# Fitting a nanobody to a helix and loop on a hydrolase

The target is a hydrolase, and the site poses a problem of mixed chemistry. A helix places hydrophobic side chains close to both positive and negative charges, with a loop alongside. A binder must cover the greasy parts without stranding polar groups that would otherwise be satisfied by water.

Target sequence: METDYKIIAVDFDGTLCYSNWPDLGAPNKTLIEYLIKEKAAGNKLILWTCRAGQALMDATRWCEDHGVSFDAVNDNLPEIVELYGNNSRKITCDLYIDDRSVYIDAMGNLQGAAL

Starting nanobody: EVQLQASGGGLVQPGGSLRLSCAASGITVSRIFMSWYRQAPGKQREVVATITTAGTILYQDSVEGRFTISRDMAKNTVYLQMNSLKPEDTAVYFCNALDHNGGLTEYWGQGTQVTVSS

The two are predicted to dock like this:
Amino acid sequence: METDYKIIAVDFDGTLCYSNWPDLGAPNKTLIEYLIKEKAAGNKLILWTCRAGQALMDATRWCEDHGVSFDAVNDNLPEIVELYGNNSRKITCDLYIDDRSVYIDAMGNLQGAAL
Amino acid sequence: EVQLQASGGGLVQPGGSLRLSCAASGITVSRIFMSWYRQAPGKQREVVATITTAGTILYQDSVEGRFTISRDMAKNTVYLQMNSLKPEDTAVYFCNALDHNGGLTEYWGQGTQVTVSS
Repeated sequence: METDYKIIAVDFDGTLCYSNWPDLGAPNKTLIEYLIKEKAAGNKLILWTCRAGQALMDATRWCEDHGVSFDAVNDNLPEIVELYGNNSRKITCDLYIDDRSVYIDAMGNLQGAAL
Repeated sequence: EVQLQASGGGLVQPGGSLRLSCAASGITVSRIFMSWYRQAPGKQREVVATITTAGTILYQDSVEGRFTISRDMAKNTVYLQMNSLKPEDTAVYFCNALDHNGGLTEYWGQGTQVTVSS
């Protein structure tokens, strides 16, 4: 089933913030501007990060300071949970944005800068 | 004018409970990023609990399972329910709001003292 909007899952360290764990760093301004535009268009954002506890609180605050508010943090959107009647550990989203990823193209080949 | 008024502190025995309140005026709690901070003597102020604009709730590890942040839209108030209090929870507690309207603006409430005596 598909929603009327896109769901974009985005990582924090090395993606939104050029951090040097545990320290915060420079913002990825291009990505931040893109995410702000997507949210203004009615699309939804999920923060999809390995951060927990204090470090996660710091990351969410940092994003708010840069104008990015998330609709969920390390979790499915509530309407997705309701739609499926469960809450899987893997989130439902249309796009993943992560500096440590590869993707499968239309030909079935691996793509990504790390290859 | 934006004001955050924190209250509900007091003296309590270990294992006891307190509920802190942060009444907001000039700002609507449902649309801002709200946090509780605490500062123990000689220590830096630290975040304890956060509720985001979308309603996501985050806790510091040392209080998770014992503290609960919530907000009441009708009363324009954010709460911190503190259960199973320990002496290390002794601190001045502050509420904080981060508002994006008209540029990023941070507001602090006055502190309320929580003392957990053994």

All structures and binding outcomes here come from computed models of the complex, not from measurements. Residues are numbered sequentially along each chain, with no antibody scheme.

At the start, the nanobody's CDR1 and CDR3 loops meet the target helix around R61 and E64, while CDR2 reaches from that helix to the target loop at D71 and V73. Each design changes the nanobody and is compared with the parent, the best design so far.

## T53S + T56G

In CDR2, T53 only grazes target E64 and S69, and T56 rests against target V73. T53S + T56G likely favors complex formation, and this design becomes the parent.

S53 hydrogen-bonds to target E64 and, through its backbone, to S69, while G56 pairs backbone to backbone with target F70. Nanobody T52 and A54 also gain hydrogen bonds to that loop. Removing two branched side chains may let CDR2 settle closer, though the credit cannot be divided.

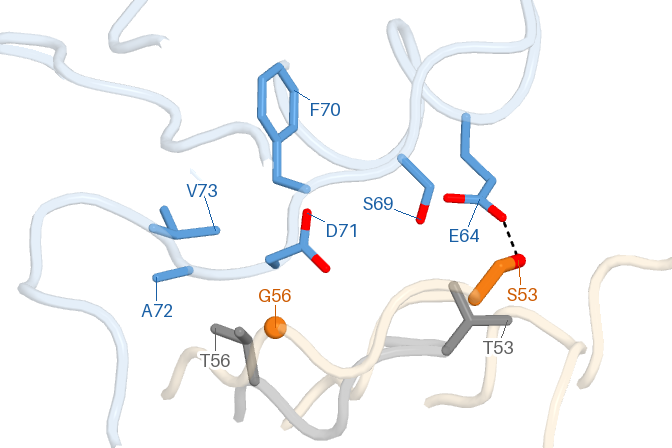
T53S + T56G near target E64, S69, F70 and V73, with old side chains gray, new ones orange and target residues blue. Only one of the repeated predictions is pictured each time, with dashes for its possible hydrogen bonds; the text counts only contacts that most of the models share.

## L98R

L98, in CDR3, lies against target R61 and E64. For the L98R variant, the predicted strength of binding stays about the same, so the parent is kept.

R98 still packs on target R61 and forms a salt bridge with D65. However, it puts positive charge beside R61, whose salt bridge with nanobody E106 disappears. Gain and loss plausibly cancel.

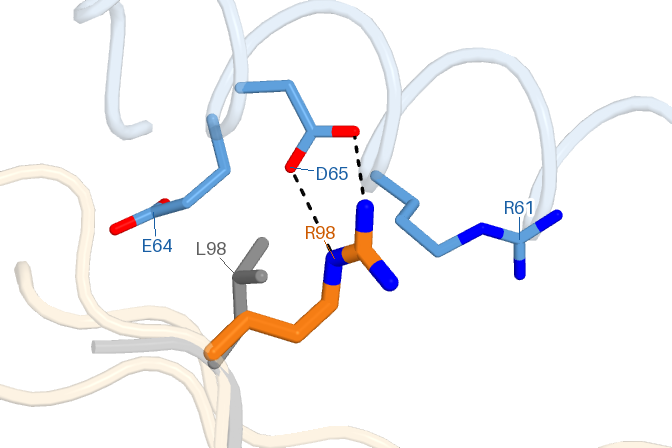
L98R beside target R61, E64 and D65.

## F33Y + A54L

F33, in CDR1, covers target T60, R61 and E64. A54, in CDR2, sits on target S69, F70 and D71, with a backbone hydrogen bond to S69. Due to F33Y + A54L, the modelled interaction is severely undermined.

No reliable pose emerges. Both changes enlarge residues already touching the target, so crowding is a reasonable guess.

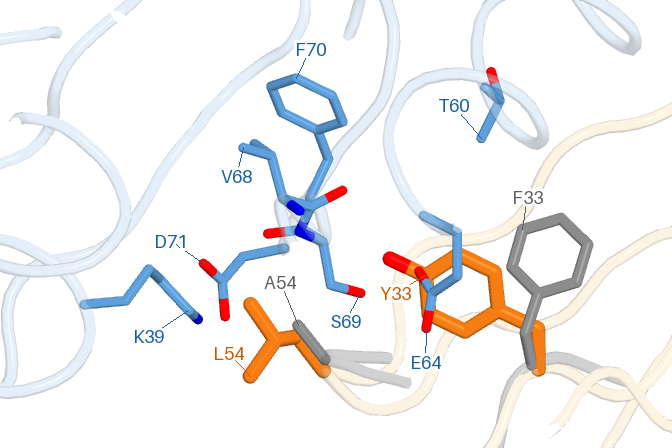
F33Y + A54L laid onto the parent's pose, near target T60, E64, S69 and D71.

## F33N + E106V

Here F33 changes together with CDR3's E106, the salt-bridge partner of target R61. F33N + E106V likely disfavors complex formation strongly.

The model cannot place this variant with confidence. Losing both an aromatic ring and a countercharge may leave target R61 poorly accommodated.

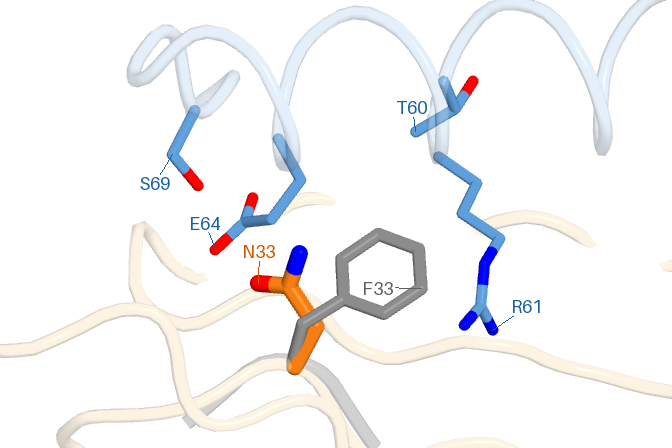
F33N laid onto the parent's pose, near target T60, R61 and E64.

## L58H + Y59W

In CDR2, L58 contacts target L56, M57, T60 and V73, while Y59 just brushes M57. For the L58H + Y59W variant, the predicted strength of binding shrinks sharply.

The pose is uncertain. A polar, rigid histidine may fit this largely hydrophobic patch badly, but the bulky tryptophan could also be responsible.

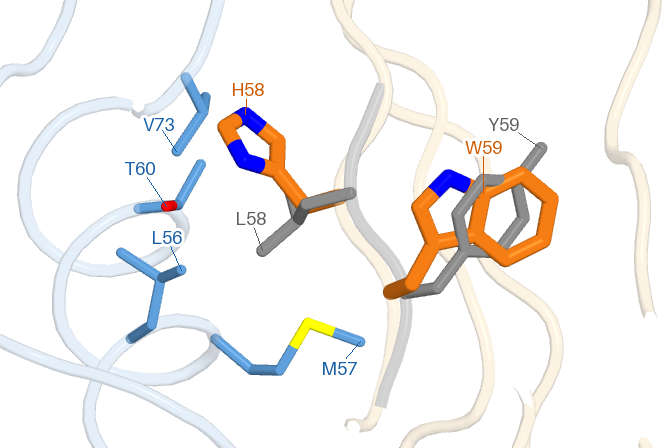
L58H + Y59W laid onto the parent's pose, near target L56, M57, T60 and V73.

## L58A

This change trims the same leucine on the target's hydrophobic patch to a methyl group. Due to L58A, the modelled interaction is reinforced, and the design becomes the parent.

A58 still touches target L56 and V73, and nanobody framework residue Q60 gains a hydrogen bond to the backbone of target Q54. The smaller side chain probably lets the neighboring framework approach, which would explain why less packing can help.

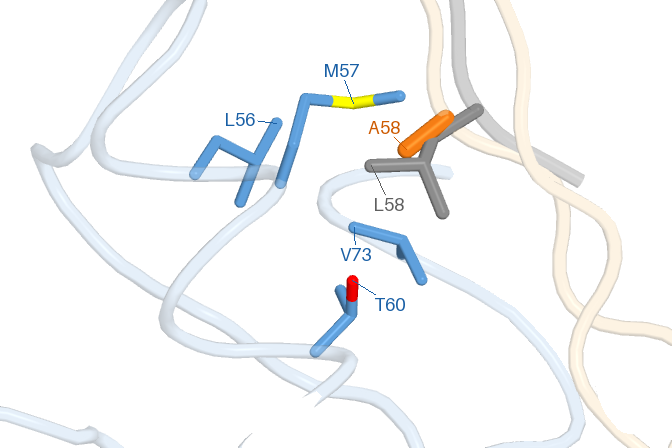
L58A facing target L56, M57, T60 and V73.

## S53Y + G55A

In CDR2, S53 hydrogen-bonds to target E64 and S69, and G55 lightly touches target F70 and D71. S53Y + G55A likely disfavors complex formation by a wide margin.

No dependable pose is found. Tyrosine may not reproduce serine's bonding, or the turn may need the backbone freedom of glycine.

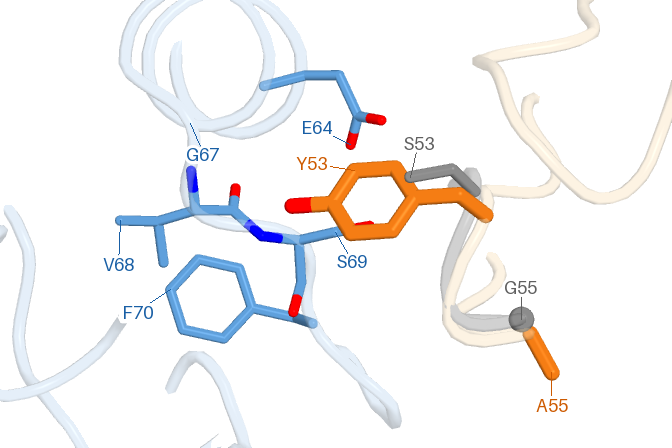
S53Y + G55A laid onto the parent's pose, near target E64, S69 and F70.

## T52L + I57K

In CDR2, T52 hydrogen-bonds to target S69 and the backbone of F70, while I57 scarcely reaches target V73. For the T52L + I57K variant, the predicted strength of binding grows, making it the new parent.

L52 trades those bonds for packing on target T60 and F70, and nanobody S53 adds a backbone hydrogen bond to target E64. K57 remains peripheral. Leucine filling the space between helix and loop is the likelier explanation, although neither change is tested alone.

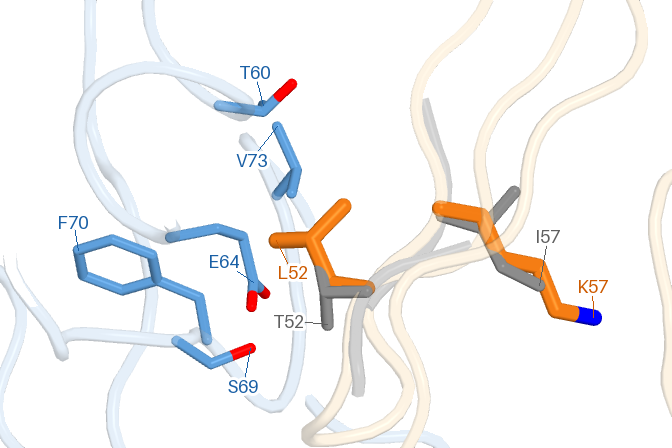
T52L + I57K near target T60, F70 and V73.

## L52W + H100N

L52 rests on target T60 and F70. H100, in CDR3, packs on target E64 and hydrogen-bonds to its backbone. Due to L52W + H100N, the modelled interaction is greatly undermined.

W52 contacts target T60 and V73 but leaves F70. N100 keeps the backbone bond and adds one to target S69. Despite gains elsewhere, nanobody S53 loses its hydrogen bonds to target E64 and S69, suggesting that the large indole displaces CDR2.

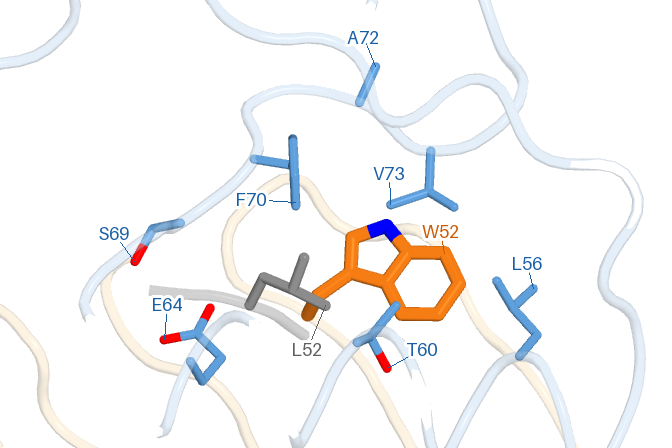
L52W among target T60, E64, F70 and V73.

## G55N + E106H

G55 skims target F70 and D71, and E106 pairs with target R61. G55N + E106H likely disfavors complex formation heavily.

The model settles on no convincing arrangement. Histidine cannot supply glutamate's negative charge, and asparagine may crowd the CDR2 turn. Either could matter.

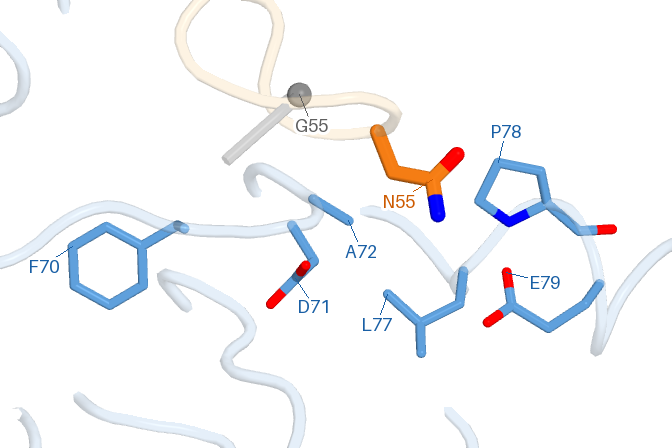
G55N laid onto the parent's pose, near target F70, D71 and A72.

## L98T

In the current parent, L98 packs against target R61. For the L98T variant, the predicted strength of binding shrinks steeply.

T98 hydrogen-bonds to target R61, and nanobody H100 gains a bond to target D65, yet neither compensates. Since arginine is tolerated here in an earlier parent, a side chain long enough to lie along R61 may matter, but the contacts do not explain the size of the loss.

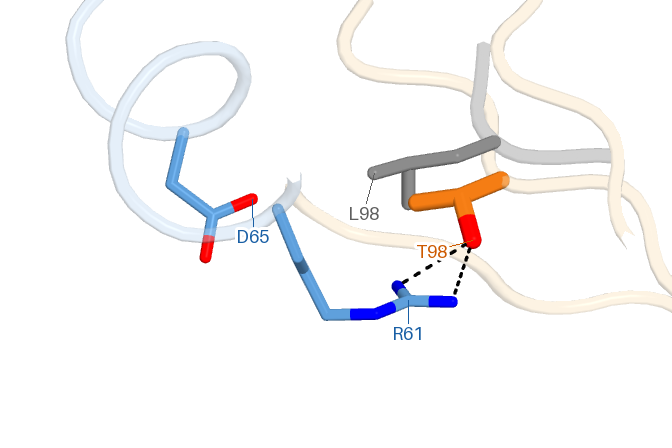
L98T beside target R61 and D65.

## S53T + G56V

S53 bonds to target E64 and S69, and G56 pairs with the backbone of target F70. Due to S53T + G56V, the modelled interaction is badly undermined.

No trustworthy pose results. Branched side chains return to both positions and may block the close approach of CDR2. The starting nanobody accommodates threonine at both, so the surrounding changes probably matter too.

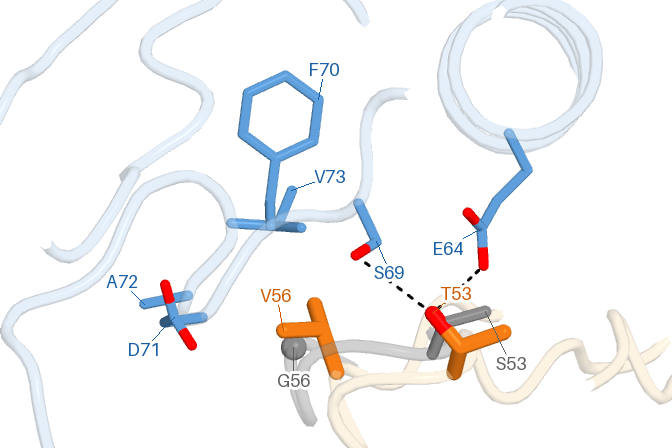
S53T + G56V near target E64, S69, F70 and V73.

## F33P + H100Y

F33 spans target T60, R61 and E64, while H100 contacts E64 and bonds to its backbone. F33P + H100Y likely disfavors complex formation strongly.

P33 reaches only target E64. Y100 packs on target E64 and D65 without the backbone bond, and nanobody Q60 loses its hydrogen bonds to target Q54. Reduced coverage of the helix may shift the whole nanobody.

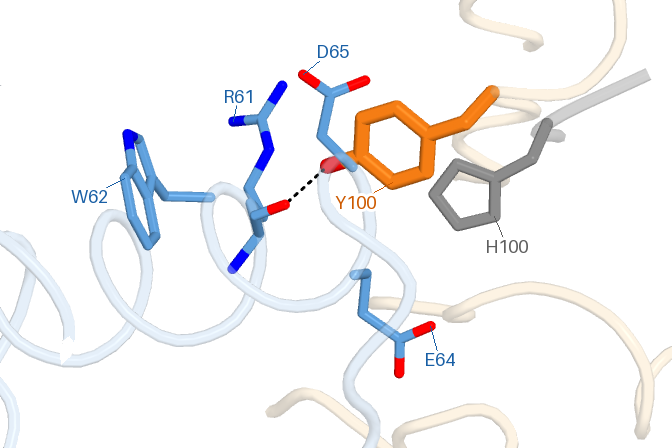
H100Y near target R61, E64 and D65, with the old binder laid onto the new pose.

## G56Y + Y59R

G56 makes its backbone hydrogen bond with target F70, and Y59 has only glancing contact with target G53 and M57. For the G56Y + Y59R variant, the predicted strength of binding falls far below the parent's.

The placement is unreliable. A ring at position 56 could hold the backbones apart, though an effect of arginine is not excluded.

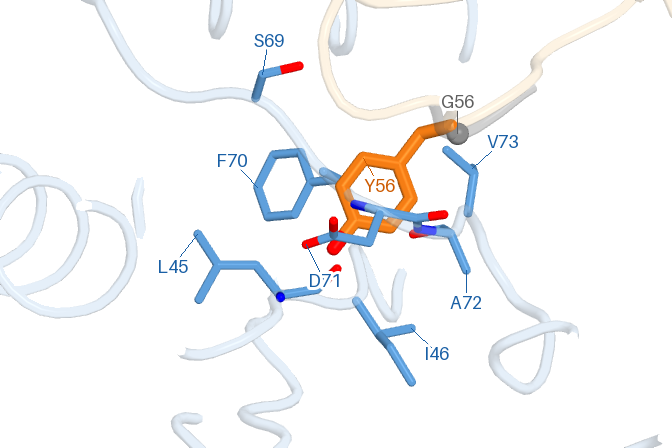
G56Y laid onto the parent's pose, near target F70, D71 and V73.

## G55T + L104F

G55 lies at the edge of target F70 and D71, and CDR3's L104 leans on target D65. Due to G55T + L104F, the modelled interaction is deeply undermined.

There is no credible pose to inspect. Every replacement of G55 fares poorly, hinting that the turn needs glycine, but each comes with a second change.

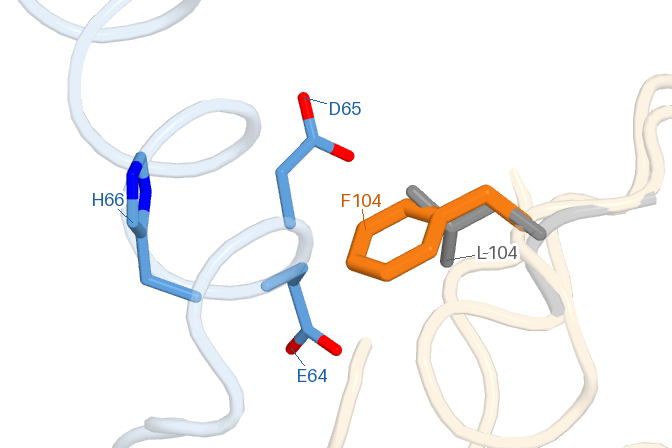
L104F laid onto the parent's pose, near target E64, D65 and H66.

## A54K

A54 nestles against target S69, F70 and D71, with its backbone bonded to S69. A54K likely disfavors complex formation considerably.

K54 keeps that bond and touches target K39 and S69, but no longer packs on F70 or D71. It forms no salt bridge with D71. Lost packing and a like charge near K39 probably both contribute, consistent with a spot that suits a small residue.

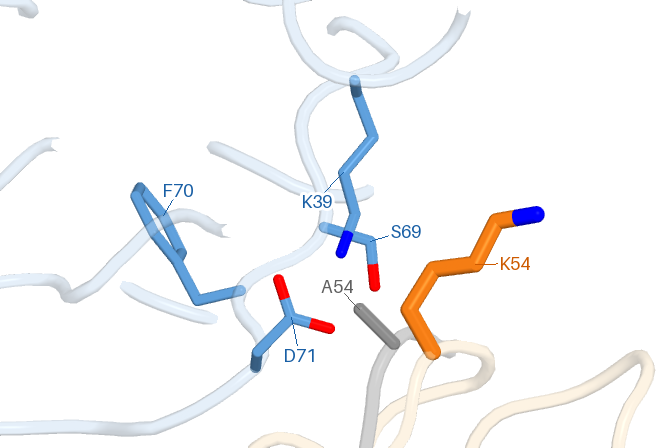
A54K near target K39, S69, F70 and D71.

## F33N + L52N

F33 covers target T60, R61 and E64, and L52 bridges target T60 and F70. For the F33N + L52N variant, the predicted strength of binding shrinks drastically.

The model offers no firm pose. Two hydrophobic contacts give way to amides, which are costly to bury without hydrogen-bond partners.

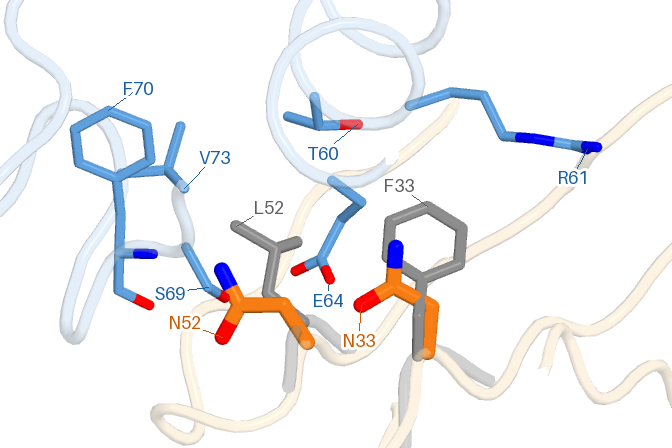
F33N + L52N laid onto the parent's pose, near target T60, R61, E64 and F70.

## L52S + H100Y

L52 lies between target T60 and F70, and H100 holds the backbone of target E64. Due to L52S + H100Y, the modelled interaction is seriously undermined.

The binding geometry remains unresolved. Serine may leave a gap, but threonine is workable at position 52 in earlier parents, so tyrosine may share the blame.

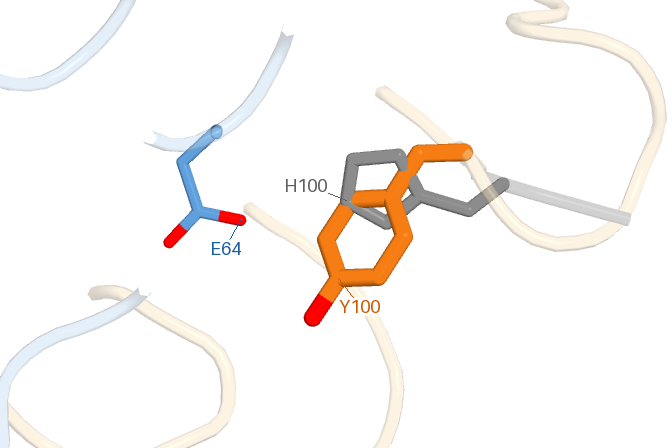
H100Y laid onto the parent's pose, beside target E64.

## S53R + L98P

S53 hydrogen-bonds to target E64 and S69, and L98 rests on target R61. S53R + L98P likely disfavors complex formation, though less drastically than the other setbacks.

R53 keeps the backbone bonds and forms a salt bridge with target E64, so this position can hold a long side chain. P98 hardly reaches target R61, while nanobody F33 and L104 lose contact with target T60 and D65, respectively. Looser packing on the helix probably outweighs the new charge pair.

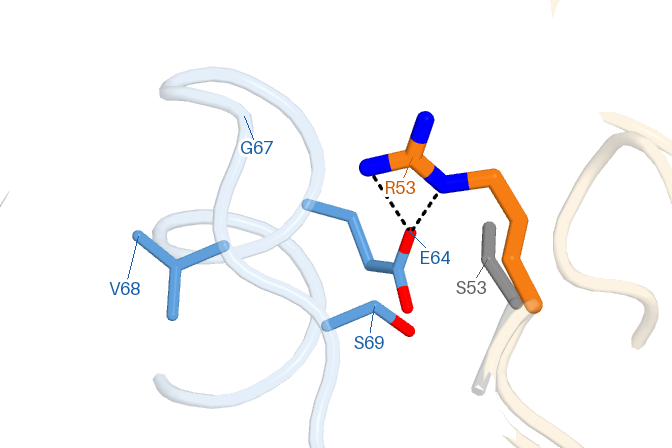
S53R near target E64, G67, V68 and S69.

## The best design

The best design carries T52L + T53S + T56G + I57K + L58A, all in CDR2. It is predicted to bind far better than the starting nanobody, with a confidently modelled interface.

Final sequence: EVQLQASGGGLVQPGGSLRLSCAASGITVSRIFMSWYRQAPGKQREVVATILSAGGKAYQDSVEGRFTISRDMAKNTVYLQMNSLKPEDTAVYFCNALDHNGGLTEYWGQGTQVTVSS

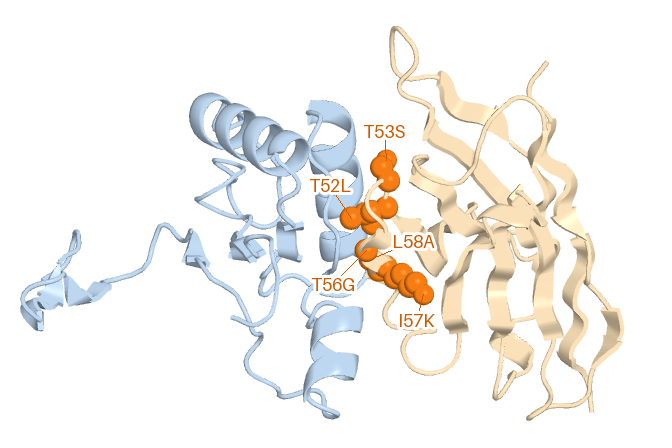
The final complex, with the target pale blue, the nanobody pale orange and side chains that differ from the start shown as orange spheres.

## What this target wants from a binder

The predictions favor a CDR2 that lies close to the target loop. Nanobody S53 bonds to target E64 and S69, a small A54 fits against S69 through D71, and G56 pairs with the backbone of F70. Keeping G55 is prudent. Position 52 suits a medium-sized hydrophobic residue between target T60 and F70. A small residue at 58 covers target L56 and M57 and appears to let framework Q60 and D61 reach target Q54 and G53.

Along the target helix, the models favor keeping the nanobody's aromatic F33 over T60, R61 and E64, with L98 against R61 and acidic E106 balancing its charge. Nanobody H100 bonds to the backbone of target E64, while L104 and V47 pack on target D65 and M57. Apart from L98, support for these residues comes from paired changes or contacts alone.

The predictions argue against bulk at nanobody positions 54 to 56, an oversized ring at 52, and stripping away packing at 33 or 98. A new hydrogen bond or salt bridge is no guarantee of improvement here, so weigh each against the contacts it displaces.